# Shaping a minibinder for a YruB family glutaredoxin

The target is a YruB family glutaredoxin.

Target sequence: MQHPKIQIYTTPSCPWCKKAKSYFRELGIDFKEIDVSKDQKAAEELVRKTHQMGVPVIQIGNQYVIGFDKNKIERLLGIN

Starting minibinder: SKEEDRRIVARKIAIARKVGRERGVDPKKVRAVVEGLKAFEKNKMSPLPISDKTFIKLFLIIVNQ

Structure prediction before any mutation:
Amino acid sequence: MQHPKIQIYTTPSCPWCKKAKSYFRELGIDFKEIDVSKDQKAAEELVRKTHQMGVPVIQIGNQYVIGFDKNKIERLLGIN
Amino acid sequence: SKEEDRRIVARKIAIARKVGRERGVDPKKVRAVVEGLKAFEKNKMSPLPISDKTFIKLFLIIVNQ
């Protein structure tokens, strides 16, 4: 089954980031992880694009989910 | 930990308010940033692990749009 490209902005110490990654793995959905703790430029780009100074931020196609909002993720992916 | 996250958020709120006053930022924009920071726990988020200097830079980028 095809799905939009998924990127998750994370840090290693972020509990909700760990939960989000586990959720996608359980569903068998591939994602790219962007660890913003190692890359200040990536953190700045995240804030410029989303105005959020926190993680996780989950990009699904051209849309951004702020925090681990399971309902919004499921709506964007067309699952229930 | 949740307690560590709350401490970080409280510090960033204090900085946003102080810098907002010093730079004459529209109080409504400062309030919007502060409310976003307060909402992290509700939104299932953690604060970015960034320095005060980097936070100030990003805060000014947001409020000057």
């Amino acid at each position: 089954m095809q799905h939009p490209k998924i990127q998750i902005y994370t840090t290693p110490s972020c509990p909700w980031c760990k939960k989000a990654k586990s959720y996608f793995r359980e569903l068998g959905i591939d994602f790219k992880e962007i660890d913003v703790s190692k890359d200040q430029k990536a953190a700045e780009e995240l804030v410029r694009k989303t105005h959020q100074m926190g993680v996780p931020v989950i990009q699904i196609g051209n849309q951004y989910v702020i925090g681990f909002d399971k309902n919004k993720i499921e709506r964007l992916l067309g699952i229930n | 930990s949740k307690e560590e996250d709350r401490r970080i958020v409280a510090r960033k709120i204090a900085i946003a308010r102080k810098v907002g006053r010093e730079r004459g930022v529209d109080p409504k924009k400062v309030r919007a940033v502060v409310e976003g920071l307060k909402a992290f726990e509700k939104n299932k988020m953690s604060p970015l692990p960034i320095s005060d200097k980097t936070f100030i830079k990003l805060f000014l980028i947001i409020v000057n749009q």

All structures and effects on binding described here come from a prediction model, and none has been measured in a laboratory.

## Helix 2, the central loop and the tail

The first mutant carries Phe40Tyr in the binder's second helix, and predicted affinity falls. Phe40 rests against the target's Met53 and Gly54, whereas the tyrosine finds no lasting contact. The only chemical difference is a hydroxyl group, so this spot probably has little use for a polar tip, or little room for one. Phe40 stays.

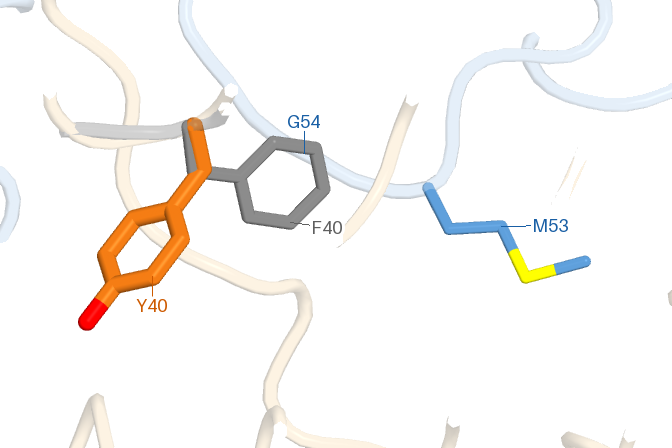
Phe40Tyr, with the old side chain in gray, the new one in orange and the target's Met53 and Gly54 in blue. These views use one predicted model apiece and draw its polar contacts as dashes; a bond that most other predictions lack is treated as absent in the text.

Met45Arg, in the central loop between the binder's second and third helices, is predicted to diminish binding sharply. Methionine lies across the target's Gly54, Val55, Ile66 and Gly67. Arginine still reaches Ile66 and Gly67 and adds a hydrogen bond to the target's Gln52, but it leaves Gly54 and Val55. The new bond seems a poor trade for covering a nonpolar patch, and the swap is dropped.

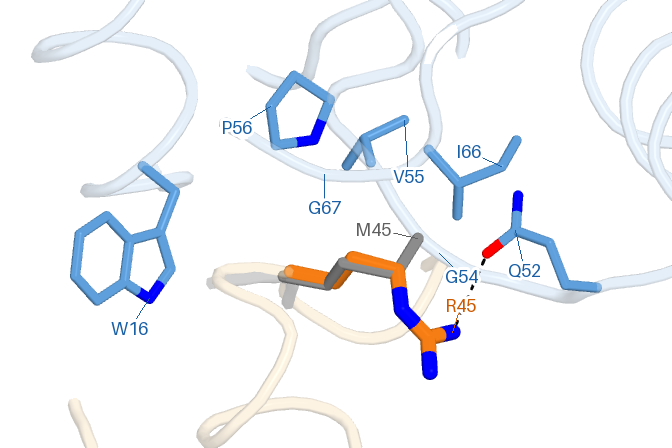
Met45Arg among target residues including Gln52, Gly54, Val55, Ile66 and Gly67.

With Gln65His at the binder's C-terminus, predicted affinity is about the same. Glutamine forms a hydrogen bond with the target's His51, while histidine leans against that residue instead. Either kind of contact appears to serve at the tail, and the starting design remains the best design so far.

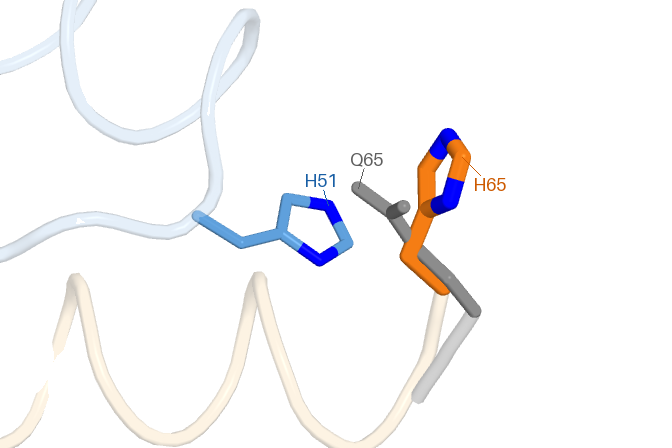
Gln65His beside the target's His51.

Back in the binder's loop, Met45Lys makes predicted affinity decrease. Like arginine, lysine hydrogen-bonds to the target's Gln52, but of methionine's partners it keeps only Ile66. Nearby, binder Leu48 shifts from the target's Gly54 to Val55, and binder Pro49 loses the target's Ser37. Both charged replacements give up part of the same patch, which suggests that methionine's nonpolar character matters more than its length. Met45 is retained.

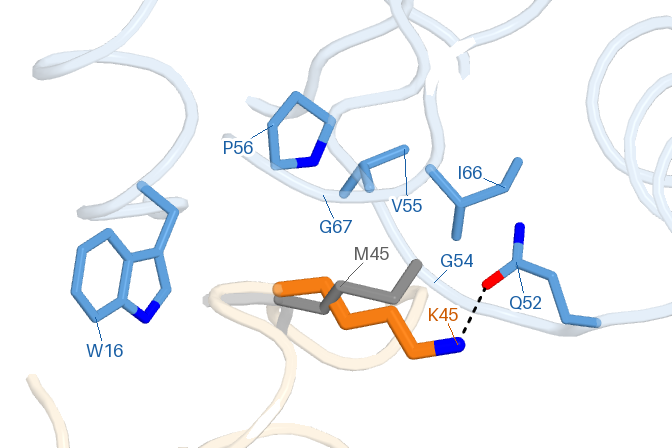
Met45Lys with the surrounding target residues, including Gln52, Val55 and Ile66.

## The margins of the interface

Asn43Glu/Phe59Glu puts an acid in each of the binder's second and third helices, and predicted affinity falls steeply. Position 43 only grazes the target's Ile66, Gly67 and Phe68, before and after. Phe59 is barely within reach of the target's Met53, but Glu59 presses against it.

Along the third helix, binder Lys57 loses its salt bridge to the target's Glu44, which now meets binder Thr54, and binder Ile62 leaves the target's Val47 and Met53. A charge beside the nonpolar Met53 may unsettle this helix, though the two swaps cannot be judged separately. Neither is kept.

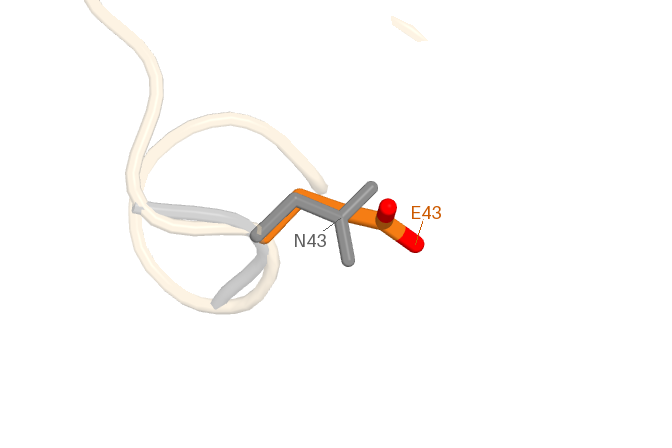
Asn43Glu, with no target residue close enough to be drawn.

The binder pair Asn43Asp/Lys44Phe is predicted to diminish binding and is also set aside. Asp43 stays at the fringe. In the loop, Phe44 does what lysine does, lying against the target's Trp16 and Phe68 and sharing a backbone hydrogen bond with Phe68. These unchanged contacts do not explain the loss. An acid at position 43 is common to this mutant and the previous one, but it is never tested alone.

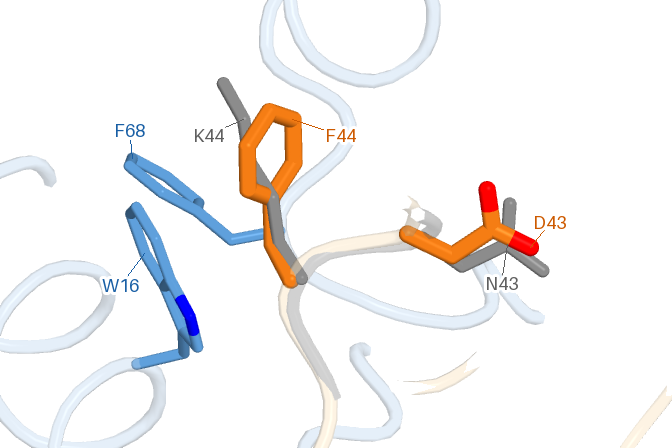
Asn43Asp/Lys44Phe near the target's Trp16 and Phe68.

## Helix 2 and the surface around target Met53

Predicted affinity decreases with Phe40Asp in the binder. The short, charged aspartate fails to hold the target's Met53 and Gly54, both of which the phenyl ring reaches. Together with the tyrosine result, this points to a preference for a nonpolar side chain here, and the swap is discarded.

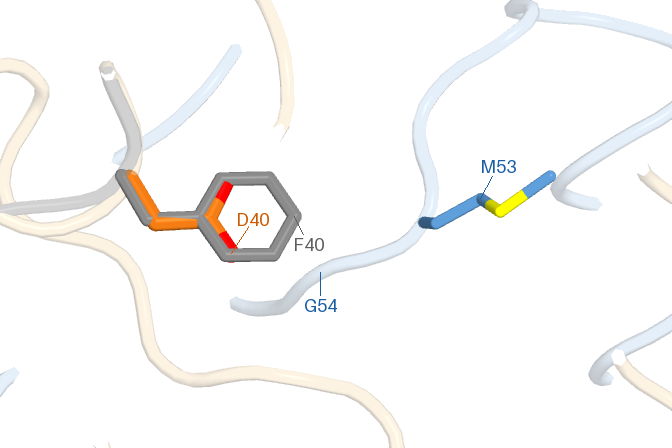
Phe40Asp opposite the target's Met53 and Gly54.

Earlier in the same binder helix comes Val33Trp, for which predicted affinity falls. Valine only brushes the target's Met53. The much larger tryptophan settles against it, but binder Ile62 loses its own contact with that methionine. The ring may be crowding a site that is already occupied, so an added contact need not be a net gain. Val33 stays.

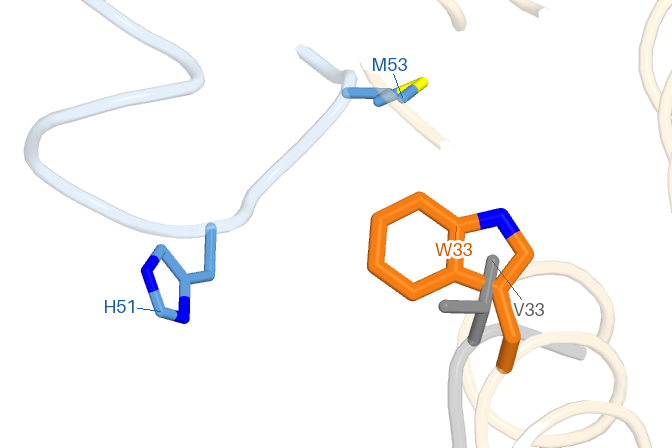
Val33Trp with the target's His51 and Met53.

One position back, Ala32Lys leaves predicted affinity essentially unchanged. Neither side chain engages the target consistently. Binder Pro49 loses the target's Ser37, and binder Thr54 loses its hydrogen bond to the target's Gln40, which hints that these peripheral contacts are dispensable. The starting design is still the best design so far.

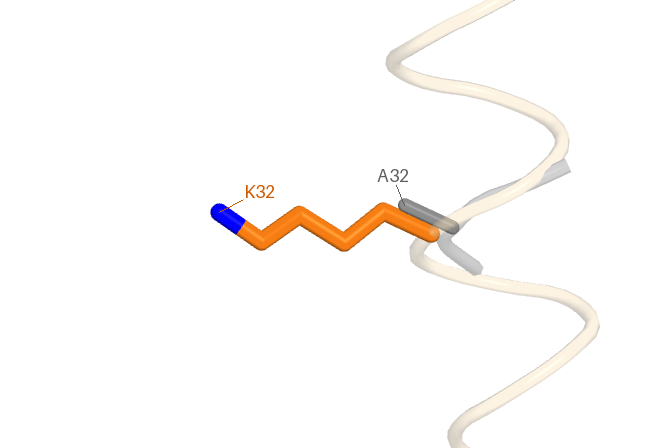
Ala32Lys, with no target residue near enough to appear.

Gly36Asn/Phe40Met changes two positions a turn apart in the binder's second helix, and predicted affinity rises. Where glycine has no regular partner, Asn36 forms a hydrogen bond to the backbone of the target's His51. Met40 preserves the contacts with the target's Met53 and Gly54, while binder Leu58 takes over from Ile62 against Met53.

Adding a polar bond while keeping the nonpolar cover is a plausible reason for the gain, although the credit belongs to the pair. Both swaps are carried forward in the new best design so far.

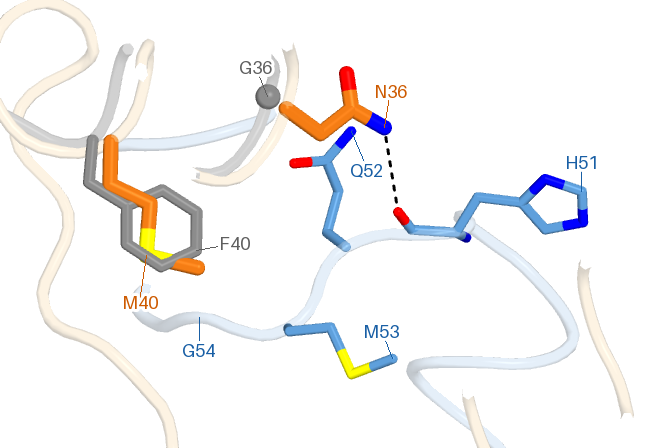
Gly36Asn/Phe40Met along the target's His51, Gln52, Met53 and Gly54.

## Helix 1 and the nonpolar face

Added to that design, Glu4Arg in the binder's first helix has no clear effect on predicted affinity. Position 4 makes no sustained contact with the target as either residue, which probably explains why even a charge reversal is tolerated. The swap is not adopted.

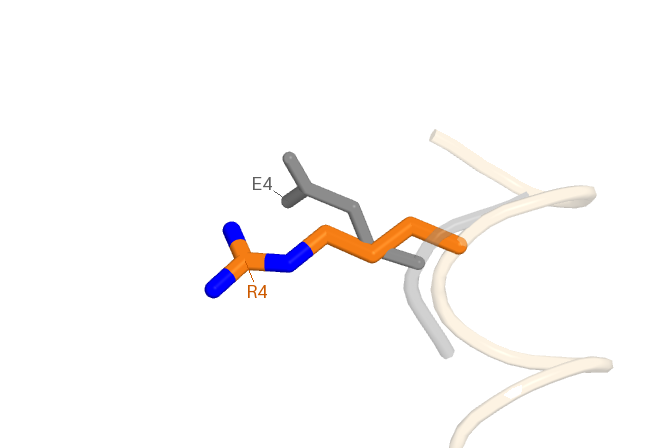
Glu4Arg, with no target residue within drawing range.

Predicted affinity also holds steady with Met40Leu in the binder's second helix. Leucine keeps the target's Met53 but lets go of Gly54. Meanwhile binder Met45 gains the target's Pro56, and binder Leu58 loses Met53. Position 40 seems to accept more than one nonpolar shape, and the best design so far keeps its methionine.

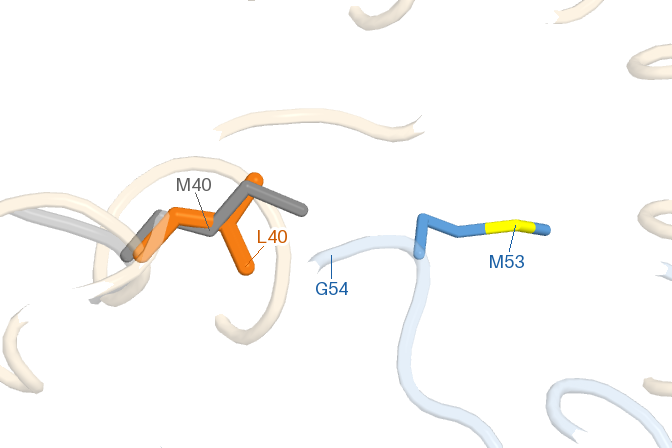
Met40Leu next to the target's Met53 and Gly54.

In the binder's third helix, Leu58Val is predicted to diminish binding. Leucine spans the target's Glu44, Val47 and Met53, while valine, shorter by a carbon, reaches only Glu44 and Val47. Binder Ile62 returns to Met53 and binder Lys57 lies closer against Glu44, yet these adjustments apparently do not replace leucine's bulk. Leu58 remains.

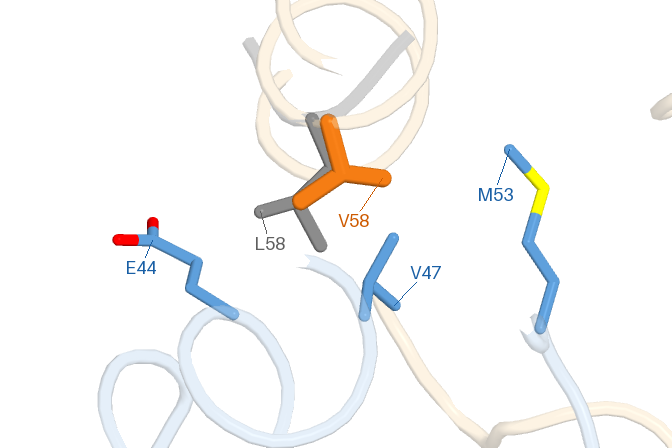
Leu58Val facing the target's Glu44, Val47 and Met53.

With Lys12His in the binder's first helix, predicted affinity increases. Neither lysine nor histidine has a stable contact with the target, so direct interactions do not account for the gain. Elsewhere, binder Asn36 gains the target's Gln52, binder Leu48 gains Val55, binder Leu58 trades Met53 for Ala43, and binder Pro49 loses Ser37. The swap may subtly alter how the helices sit together. His12 joins Asn36 and Met40 in the best design so far.

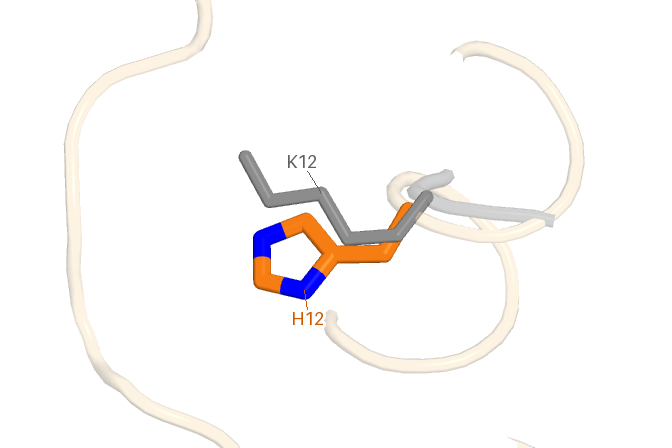
Lys12His, with no target residue close enough to show.

## The loop near target Trp16 and its flanking helices

Ser46Phe/Thr54Asn alters the binder's loop and third helix, and predicted affinity falls by a wide margin. Phe46 keeps serine's backbone hydrogen bond with the target's Val55 and adds contacts with Cys14, Pro15 and Trp16. Asn54 hydrogen-bonds to and rests against the target's Gln40, where Thr54 by now has no steady hold.

Binder Leu58 also regains the target's Met53, but there are losses: the backbone hydrogen bond from binder Leu48 to Met53, the salt bridge from binder Lys57 to Glu44, and the contact between binder Asn36 and Gln52. The larger side chains may lever the binder out of its seat, though either swap could be responsible. Both are dropped.

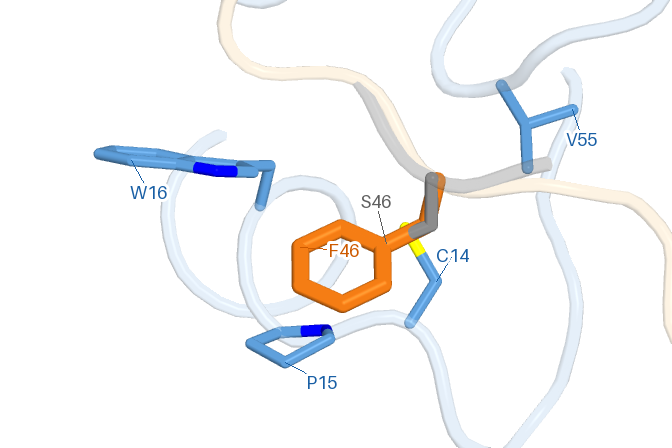
Ser46Phe with the target's Cys14, Pro15, Trp16 and Val55.

For Met40Ile/Lys44Met, in the binder's second helix and loop, predicted affinity stays roughly level. Met44 keeps lysine's contacts with the target's Trp16 and Phe68, including the backbone hydrogen bond, so a positive charge seems optional there. Ile40 only skims the target's Met53 and Gly54, and binder Asn36 loses Gln52. Perhaps in compensation, binder Leu37 and Leu58 close in on Met53, and binder Ser46 meets the target's Cys14. The pair is not carried forward.

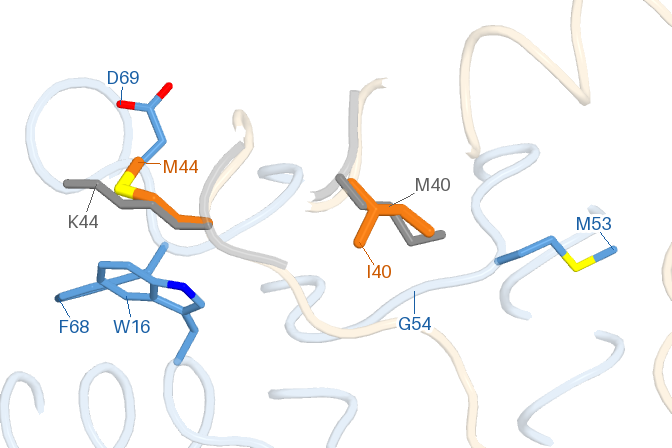
Met40Ile/Lys44Met with target residues including Trp16, Met53, Gly54 and Phe68.

## The whole interface

The best design overall carries Lys12His/Gly36Asn/Phe40Met. Its predicted affinity is far higher than that of the starting design, and its interface is modelled with confidence.

Final minibinder: SKEEDRRIVARHIAIARKVGRERGVDPKKVRAVVENLKAMEKNKMSPLPISDKTFIKLFLIIVNQ

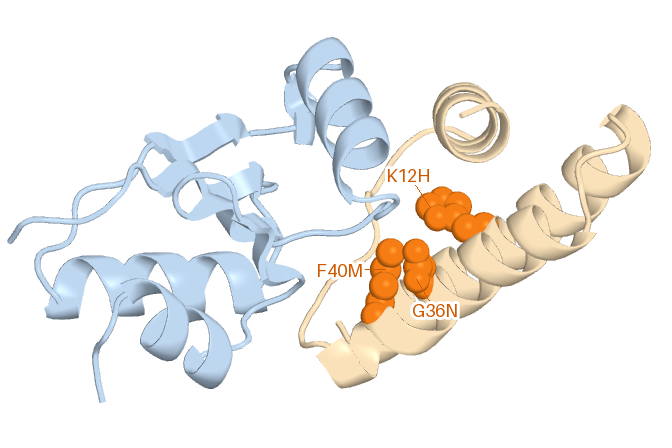
The final complex, with the target in pale blue, the binder in pale orange and the side chains that differ from the start as orange spheres.

The predictions favor a binder whose loop pairs with the target's backbone: binder Lys44 with Phe68, Ser46 with Val55, and Leu48 with Met53. Within that loop, position 45 does best with nonpolar methionine spread over the target's Gly54, Val55, Ile66 and Gly67. Position 44 appears to accept either lysine or methionine against the target's Trp16 and Phe68.

On the binder's second helix, the favored combination is a hydrogen-bonding asparagine at 36, reaching the backbone of the target's His51, and a nonpolar residue such as methionine or leucine at 40, beside Met53. On the third helix, binder Phe55, Leu58, Ile61 and Ile62 form a nonpolar face over the region around the target's Val47 and Met53, with binder Lys57 bridging to Glu44. At the tail, glutamine or histidine suits the target's His51. Histidine is also favored over lysine at binder position 12, apparently through an indirect effect.

The predictions argue against a positive charge at binder position 45, tyrosine or aspartate at 40, tryptophan at 33 and the shorter valine at 58. Acids at 43 and 59, phenylalanine at 44 or 46, and asparagine at 54 are suspect too, though each appears only in a paired swap. Across these mutants, a new contact tends not to improve predicted binding when it costs the loop its backbone pairing or its nonpolar fit.